# Mutating a minibinder against an archaeal VapC ribonuclease

The target is a VapC toxin family PIN domain ribonuclease from Archaea.

Target sequence: MRFLDANIFIYAYYKPKRELTEEQKIMKERAKEIVRRINDGEEVITTVVHISEVCNILKRAMKLHDLQTFLIGLYSMDNVKIVDVSENLYFTAIGLMDEFKLDPNDCLAVLVMEKESINEIYTFDKGFDNVSWIKRLP

Starting minibinder sequence: NFEEALKGLTESQLEILFAFGGSRSKGQKESFIAIIAWAKGEISTKELMEFLREAKERRRAEKRAQ

Predicted complex (target, then binder):
Amino acid sequence: MRFLDANIFIYAYYKPKRELTEEQKIMKERAKEIVRRINDGEEVITTVVHISEVCNILKRAMKLHDLQTFLIGLYSMDNVKIVDVSENLYFTAIGLMDEFKLDPNDCLAVLVMEKESINEIYTFDKGFDNVSWIKRLP
Amino acid sequence: NFEEALKGLTESQLEILFAFGGSRSKGQKESFIAIIAWAKGEISTKELMEFLREAKERRRAEKRAQ
């Protein structure tokens, strides 16, 4: 099982009005491959906070009905575990920002990964290289 | 049934739903058929959300019993 960061869905589904660079095209293709593996049944875990992050970005380039369809589809997948985030858990994540040099949502991902005994994450954020036991994919 | 359910969807709706239609256990297939019916306006959002919550809870309960 792997942790799924928000930027995978953002790169896979965000449709910018401007032409993508070659690097951005490659990253989008890699994100789509990961989404295809998930759609084919690969088990992943994420949090409601990461889903909210996806929504906040995608809403800028997607009709609300299409965003609703995407979210309902995602919640219907049995292989996508969406973890609740308590006030206390997020407060703990805030307290780790100095240690990991990560934003609070990234620290939350680290906490959930530790709790679930998961050492691999799907993300484009190189900041996770700051955590020695985490393997970043791709 | 699944192919018939897809009739009448817009191109935008098809693009979004194809992203989630790859794995097709019986439980997931029923859920995606319901989502498609909702997208076509055949059932209300309230009806869909109640169905999906119950269906997912049934699948979770079955997995815990194994």
């Amino acid at each position: 099982m792997r942790f799924l960061d928000a930027n995978i869905f953002i790169y896979a589904y965000y449709k910018p009005k401007r032409e993508l660079t070659e690097e951005q095209k490659i990253m989008k293709e890699r994100a789509k491959e990961i989404v295809r593996r998930i759609n084919d049944g690969e088990e992943v875990i994420t949090t409601v906070v990461h889903i909210s992050e996806v929504c906040n970005i995608l809403k800028r380039a997607m009709k609300l009905h299409d965003l609703q369809t995407f979210l309902i589809g995602l919640y219907s997948m049995d292989n996508v575990k969406i973890v609740d985030v308590s006030e206390n858990l997020y407060f703990t994540a805030i307290g780790l920002m100095d240690e990991f040099k990560l934003d609070p949502n990234d620290c939350l991902a680290v906490l959930v990964m530790e709790k679930e005994s998961i050492n691999e994450i799907y993300t484009f954020d190189k900041g996770f290289d700051n955590v020695s036991w985490i393997k970043r994919l791709p | 049934n699944f192919e018939e359910a897809l009739k009448g969807l817009t191109e935008s709706q098809l693009e979004i739903l194809f992203a989630f239609g790859g794995s097709r256990s019986k439980g997931q297939k029923e859920s995606f058929i319901a989502i498609i019916a909702w997208a076509k306006g055949e059932i209300s959002t309230k009806e869909l959300m109640e169905f999906l919550r119950e269906a997912k809870e049934r699948r979770r309960a079955e997995k815990r019993a194994q």

All structures and binding effects here are model predictions, so experiments might show something different.

## 1. E15D

Binder Glu15 sits in helix 2, with unknown contacts because the starting design cannot be placed reliably on the target. Judge the E15D variant: does predicted binding drop?

No, it holds steady, and the starting design remains the incumbent. The pose is still uncertain, so there are no contacts to interpret.

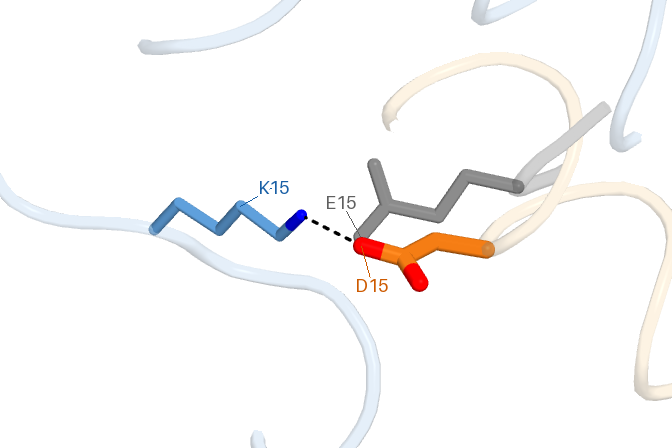
E15D near target Lys15, with the old side chain in gray, the new one in orange and the target residue in blue. In every panel, a dashed line is a polar contact in that particular model; only those that persist from model to model count as bonds in the text.

## 2. W38H/A39L

Binder Trp38 and Ala39, in helix 3, likewise have no known partners. Does W38H/A39L strengthen the binder's modelled hold on the target?

Yes, predicted binding strengthens, and this design becomes the incumbent. A defined pose emerges: His38 lies against target His65, Gln68 and Thr69, hydrogen bonding to Thr69 and, through its own backbone, to His65. Leu39 rests on target Asp66 and Thr69. A smaller, more polar ring may suit this polar patch while leucine adds packing, but neither mutation can be credited alone.

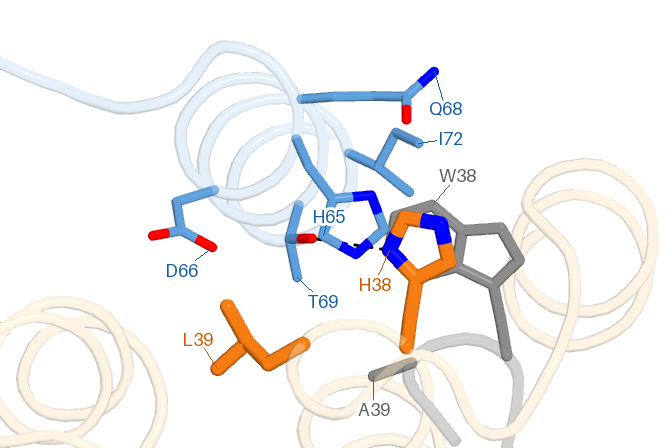
W38H/A39L with target His65, Asp66, Gln68, Thr69 and Ile72.

## 3. A19L

Binder Ala19, in helix 2, hydrogen bonds through its backbone to target Tyr13. Would A19L be predicted to be an affinity-maturing change?

Yes, computed affinity rises greatly, making this the incumbent. Leu19 nestles among target Phe9, Val35, Ile38, Phe70 and Met77. Binder Phe18 also gains contact with target Lys32, while the backbone of binder Phe20 loses its hydrogen bond to target Asn39. Leucine probably fills a hydrophobic pocket that alanine leaves largely empty, shielding nonpolar surface from water.

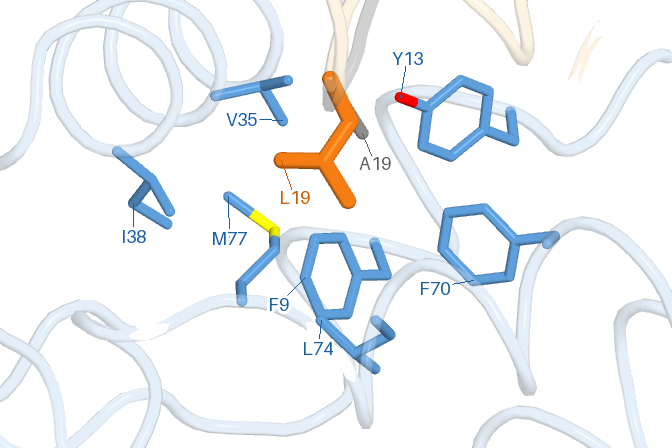
A19L among target Phe9, Tyr13, Val35, Ile38, Phe70, Leu74 and Met77.

## 4. L48T

Binder Leu48, in helix 4, leans on target Ile72. Would L48T be expected to hurt how the binder sticks?

No, it is actually predicted to help, and the mutation joins the incumbent. Thr48 only grazes Ile72. Binder Leu52 also leaves that residue, while binder Ile35 meets target Gly73. The smaller side chain may let helices 3 and 4 settle differently against the target, since its own contact does not explain the gain.

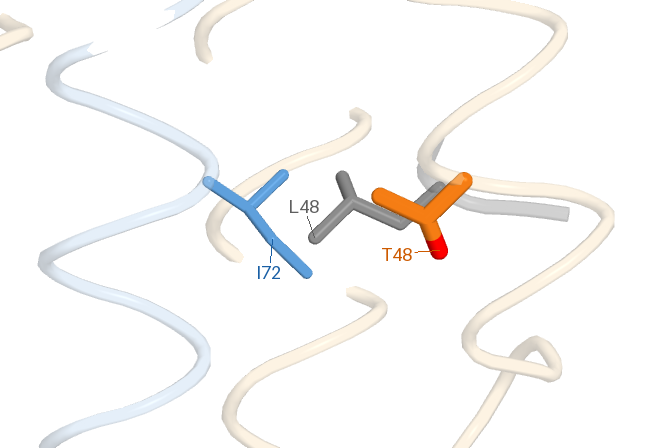
L48T beside target Ile72.

## 5. K29M

Binder Lys29, in helix 3, makes no lasting contact with the target. Judge the K29M variant: does modelled binding drop?

No, it stays level, and the incumbent is unchanged. Met29 finds no regular partner either, which is probably why trading a charge for a hydrophobic side chain matters little here.

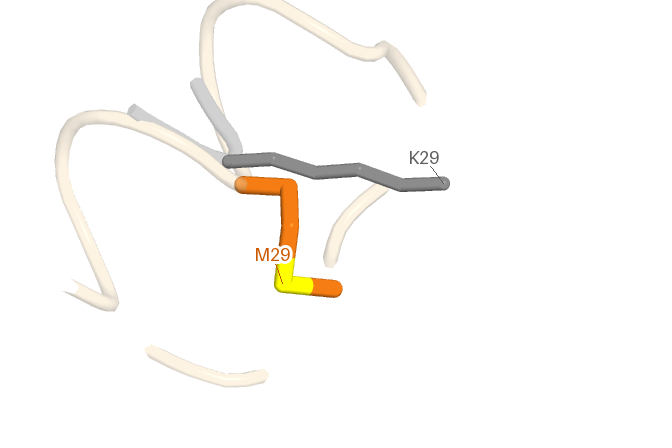
K29M, with no target residue near enough to draw.

## 6. L19Y

Binder Leu19 occupies the pocket formed by target Phe9, Val35, Ile38, Phe70 and Met77. Does L19Y strengthen the predicted grip?

No, predicted binding gets much weaker, so leucine stays. Tyr19 touches only target Tyr13 and Val35. A backbone hydrogen bond to target Asn39 is lost at binder Gly22 and gained at binder Phe18. The rigid ring and its polar hydroxyl seem unable to fit where leucine does.

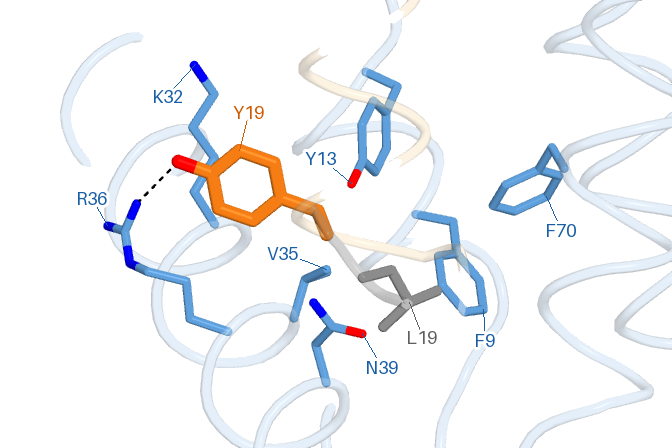
L19Y with target residues including Phe9, Tyr13, Val35, Asn39 and Phe70.

## 7. S23M

Binder Ser23, in helix 2, has no consistent partner on the target. Would S23M count as affinity-maturing in the predictions?

Yes, modelled affinity improves, and this design takes over as incumbent. Met23 brushes target Gly73, Ser76 and Met77, and the backbone of binder Phe18 gains a hydrogen bond to target Asn39. The long, flexible side chain may cover the edge of the hydrophobic patch, though such light contacts make this explanation tentative.

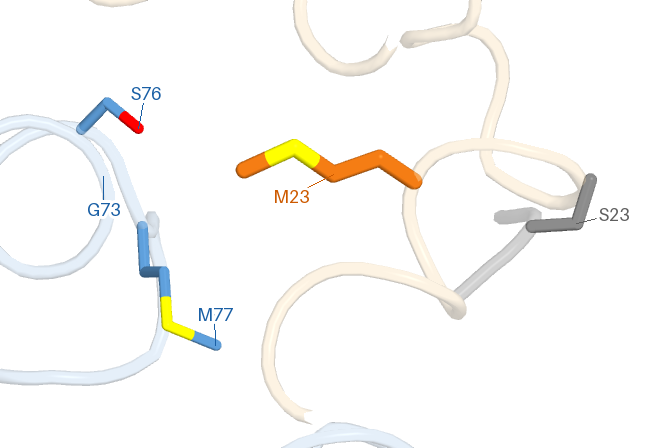
S23M near target Gly73, Ser76 and Met77, with the old binder superimposed on the new pose.

## 8. E11I/R59I

Binder Glu11, in helix 2, skims target Lys15. Binder Arg59, in helix 4, forms a salt bridge with target Asp78 and hydrogen bonds to the backbone of target Ser76. Would E11I/R59I hurt modelled binding?

Yes, it is predicted to hurt, and neither mutation is kept. Ile11 has no stable contact, and Ile59 touches Asp78 without either polar interaction. Binder Lys63 picks up a salt bridge to Asp78, apparently without making up the difference. Losing arginine is a plausible cause, but it is not tested alone.

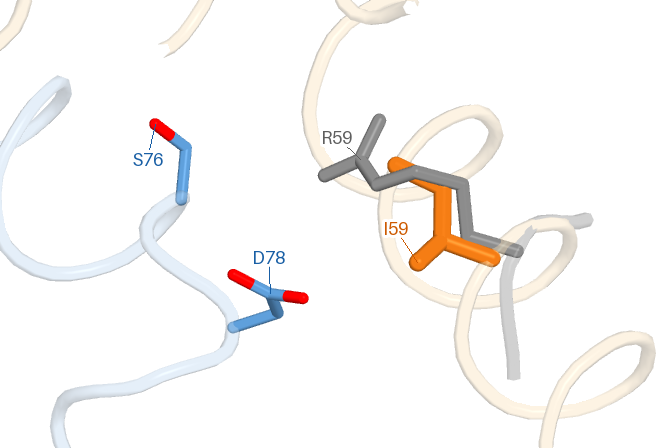
R59I beside target Ser76 and Asp78.

## 9. E50K

Binder Glu50, in helix 4, does not steadily engage the target. Judge the E50K variant: does computed binding fall?

No, it is about the same, and the incumbent stands. Lys50 is equally unengaged, so the reversed charge is probably too far from the interface to count.

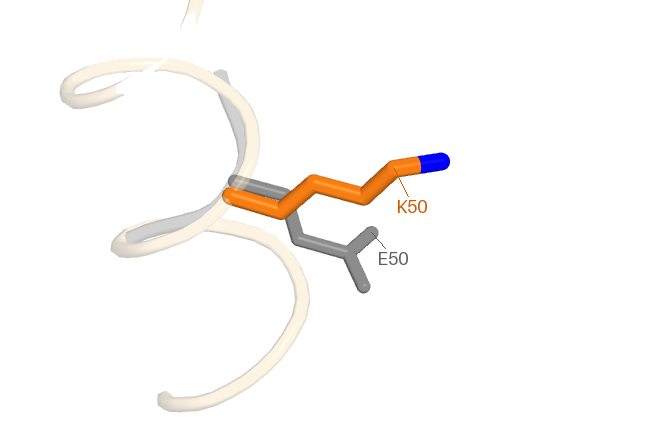
E50K, with no target residue close enough to show.

## 10. G21E

Binder Gly21, in helix 2, hydrogen bonds through its backbone to target Asn39. Does G21E tighten the modelled hold?

No, predicted binding stays roughly where it was, and glycine is retained. Glu21 keeps the bond, which needs no particular side chain. Binder Lys26 gains packing against target Asp40 while binder Phe18 loses its bond to Asn39, changes that may offset each other.

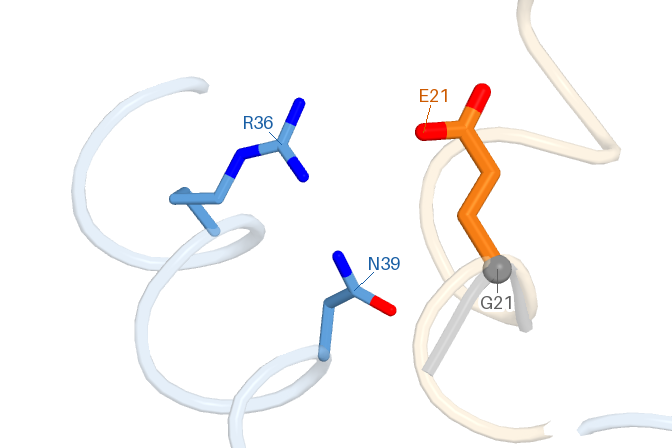
G21E near target Arg36 and Asn39.

## 11. E15P/F18L

In helix 2, binder Glu15 forms a salt bridge with target Lys15, and its backbone hydrogen bonds to target Tyr13. Binder Phe18 covers target Val35 and Arg36, and its backbone bonds to target Asn39. Would E15P/F18L be expected to mature affinity?

No, it sharply erodes predicted affinity and is discarded. Pro15 touches Tyr13 but loses both polar interactions, Leu18 contacts target Lys32, Val35 and Arg36, and binder Ile16 leaves target Met62. Proline lacks a backbone NH and may distort the helix, although losing the aromatic ring could also contribute.

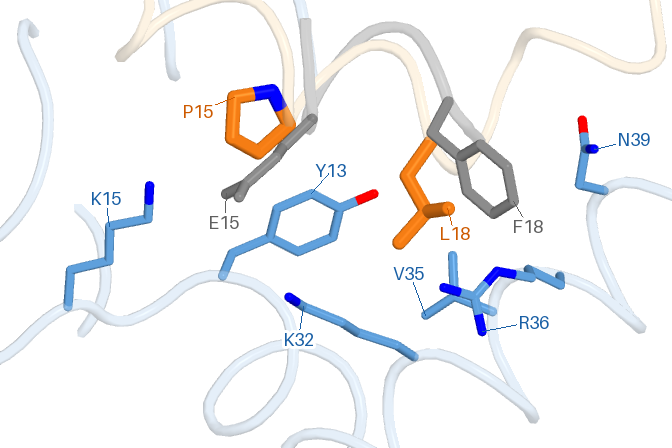
E15P/F18L with target Tyr13, Lys15, Lys32, Val35, Arg36 and Asn39.

## 12. G22A

Binder Gly22, in helix 2, also offers its backbone for a hydrogen bond to target Asn39. Would G22A hurt how the binder is predicted to stick?

No, the prediction shows no real effect, so the incumbent remains. Ala22 preserves the bond and adds packing against Asn39, perhaps balancing the loss of binder Phe18's bond to the same residue.

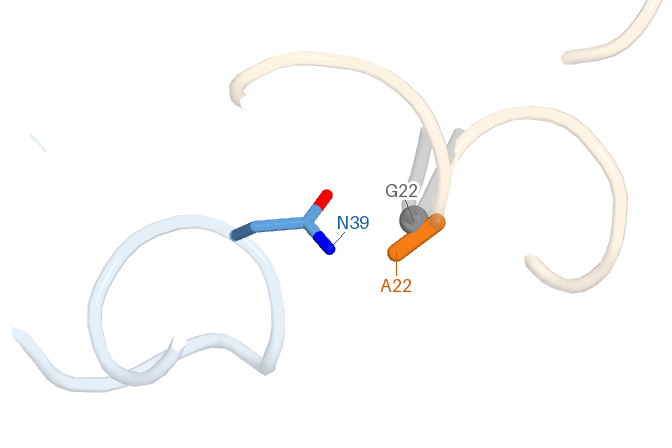
G22A next to target Asn39.

## 13. S12I/F20W

In helix 2, binder Ser12 lightly touches target Lys15, while binder Phe20 lies across target Phe70, Gly73, Leu74 and Met77. Judge the S12I/F20W variant: does predicted binding drop?

Yes, it drops steeply, and the pair is rejected. Ile12 just reaches target Ala61 and Met62. Trp20 hydrogen bonds to the backbone of Gly73 but loses Leu74, and binder Leu19 parts from Phe70. The larger ring may disturb the hydrophobic core, though its effect cannot be separated from that of S12I.

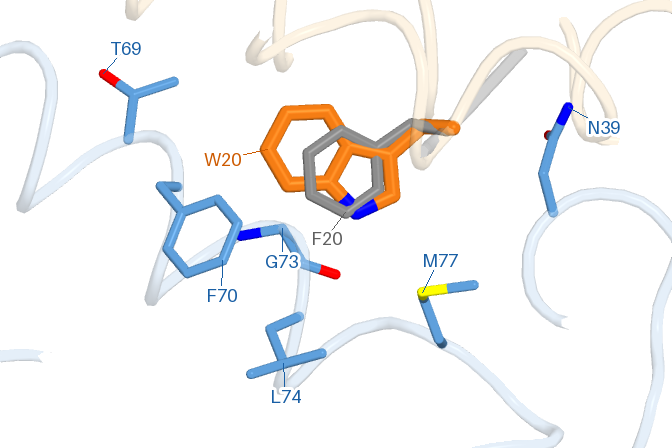
F20W with target Asn39, Thr69, Phe70, Gly73, Leu74 and Met77.

## 14. E11R/L19M

Binder Glu11 makes glancing contact with target Lys15, and binder Leu19 sits among target Phe9, Val35, Ile38, Phe70 and Met77. Does E11R/L19M strengthen computed binding?

No, it gets weaker, and the incumbent holds. Arg11 has no lasting partner, Met19 touches the same residues as leucine, and binder Glu15 loses its backbone bond to target Tyr13. Flexible methionine may fit less snugly, or arginine may be unfavorable near positively charged Lys15. The contacts do not settle which.

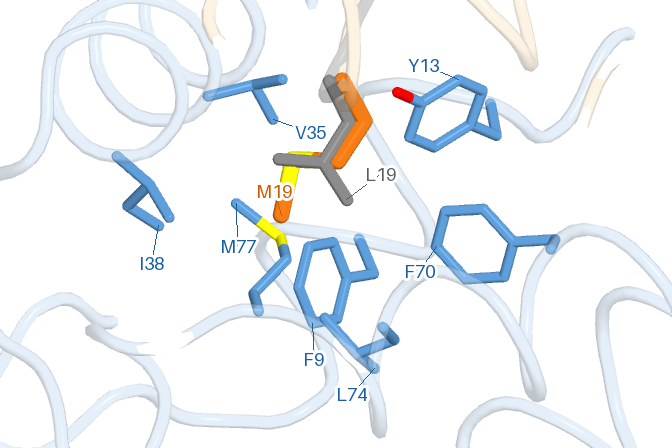
L19M among target Phe9, Tyr13, Val35, Ile38, Phe70, Leu74 and Met77.

## 15. L19A/K26P

Binder Leu19 fills the target's hydrophobic pocket, and binder Lys26, in a loop, hydrogen bonds to the backbone of target Asp40. Would L19A/K26P mature modelled affinity?

No, predicted affinity falls greatly, and both mutations are dropped. Ala19 reaches only target Tyr13 and Phe70, and Pro26 has no steady contact. Binder Gln13 loses packing against target Asp66, and backbone hydrogen bonds to target Tyr13 and Asn39 rearrange. Design 3 suggests that emptying the pocket explains much of the loss, though proline may add to it.

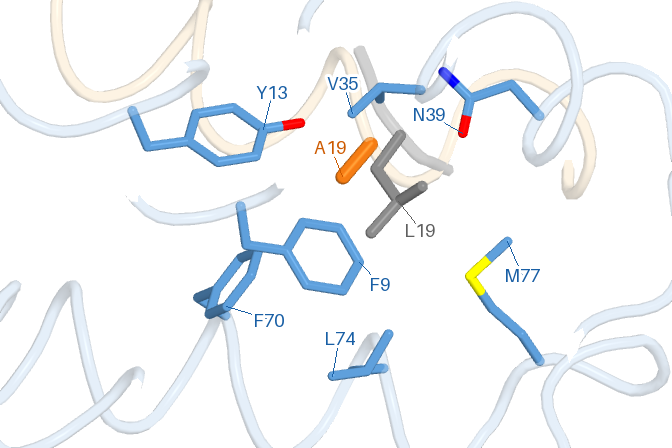
L19A with target residues including Phe9, Tyr13, Val35, Phe70 and Met77.

## 16. L52H

Binder Leu52, in helix 4, rests against target Ser76. Would L52H be expected to hurt binding?

Yes, it is predicted to hurt badly, so leucine stays. His52 still touches Ser76 and adds a hydrogen bond to the backbone of target Tyr75, while binder Met23 presses closer to target Ser76 and Met77. However, binder Lys56 loses its contact with Ser76, and binder Phe18 its bond to target Asn39. Partly burying a polar ring may cost more than the new bond repays, but the contacts do not clearly explain so large a loss.

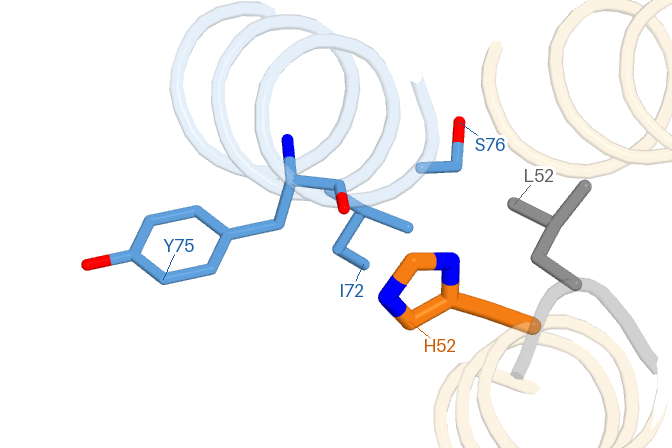
L52H near target Ile72, Tyr75 and Ser76.

## 17. I16K

Binder Ile16, in helix 2, fits against target Met62, Asp66 and Phe70. Judge the I16K variant: does modelled binding decline?

Yes, it declines, and the incumbent is kept. Lys16 forms a salt bridge with Asp66 but gives up Phe70. Binder Gln13 loses its contacts with Asp66, and binder Glu15 its bond to target Tyr13. The new charge pair appears to displace an existing interaction while sacrificing hydrophobic packing.

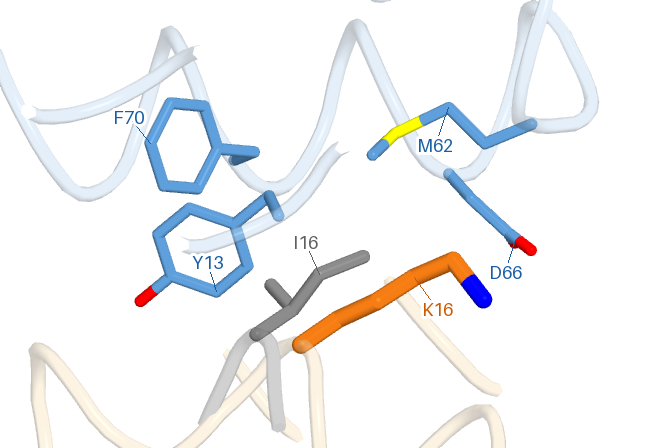
I16K with target Tyr13, Met62, Asp66 and Phe70.

## 18. F20L

Binder Phe20 spans target Phe70, Gly73, Leu74 and Met77. Does F20L strengthen the predicted hold on the target?

No, computed binding gets far weaker, and phenylalanine stays. Leu20 misses Met77, and binder Leu19 loses target Ile38 and Met77. New contacts from binder Glu11 to target Lys15 and from binder Ser12 to target Tyr13 do not compensate. Phenylalanine seems the size that both covers this surface and keeps its neighbor seated, a reading consistent with design 13.

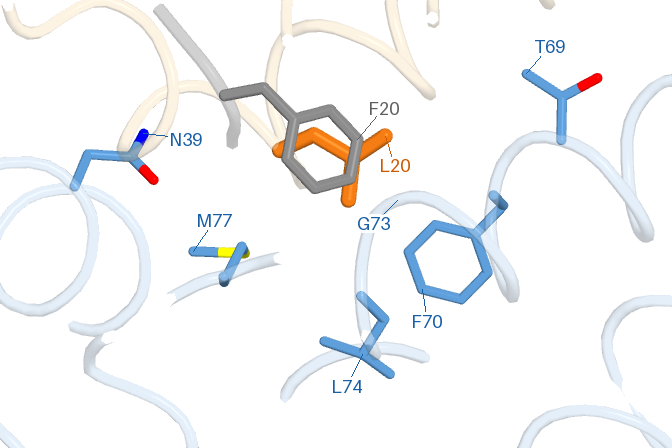
F20L with target Asn39, Thr69, Phe70, Gly73, Leu74 and Met77.

## 19. E15D

In the incumbent, binder Glu15 has a salt bridge to target Lys15 and a backbone hydrogen bond to target Tyr13. Would E15D be predicted to mature affinity in this setting?

No, modelled affinity stays flat, and the mutation is not adopted. Asp15 preserves both interactions and also lies against Tyr13, suggesting that either acidic side chain can do the job.

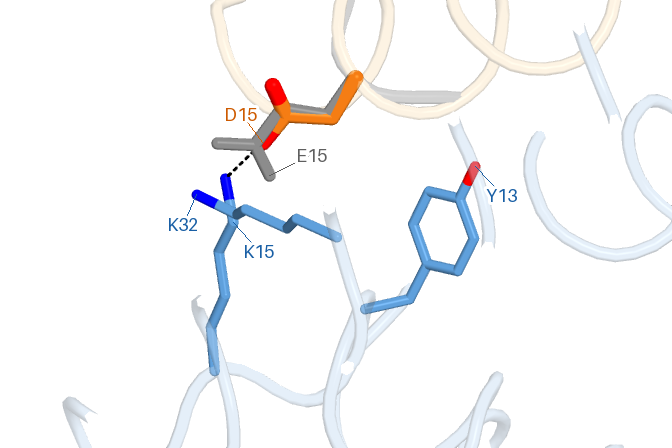
E15D near target Tyr13, Lys15 and Lys32.

## What the predictions favor

The best design overall is design 7, which carries A19L/S23M/W38H/A39L/L48T. It is predicted to bind far better than the start, with a confidently modelled interface.

Its sequence: NFEEALKGLTESQLEILFLFGGMRSKGQKESFIAIIAHLKGEISTKETMEFLREAKERRRAEKRAQ

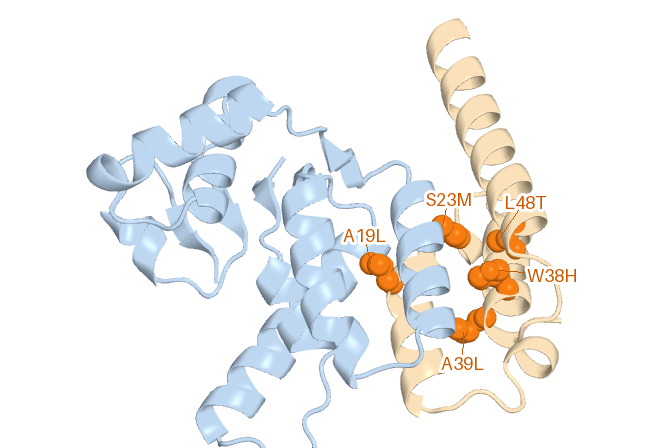
The whole final complex, with the target in pale blue, the binder in pale orange and side chains that differ from the start as orange spheres.

The predictions favor a closely fitted hydrophobic core on binder helix 2. Leu19 fills the pocket of target Phe9, Val35, Ile38, Phe70 and Met77, flanked by binder Ile16 and Phe20, with Met23 at the edge. Around this core, an acid at binder position 15 pairs with target Lys15, binder Phe18 covers target Val35 and Arg36, and the binder's backbone hydrogen bonds to target Tyr13 and Asn39.

On helix 3, binder His38 and Leu39 are favored as a pair around target Thr69. On helix 4, the predictions prefer the smaller threonine to leucine at 48 and nonpolar leucine to histidine at 52, and probably favor arginine at 59 opposite target Asp78.

They argue against alanine or tyrosine at binder position 19, leucine at 20 and lysine at 16. Methionine at 19, tryptophan at 20 and proline at 15 or 26 are also suspect, though each appears only in a double mutant. Mutations away from the interface offer little, and a new hydrogen bond or salt bridge is not expected to repay disrupted packing in the core.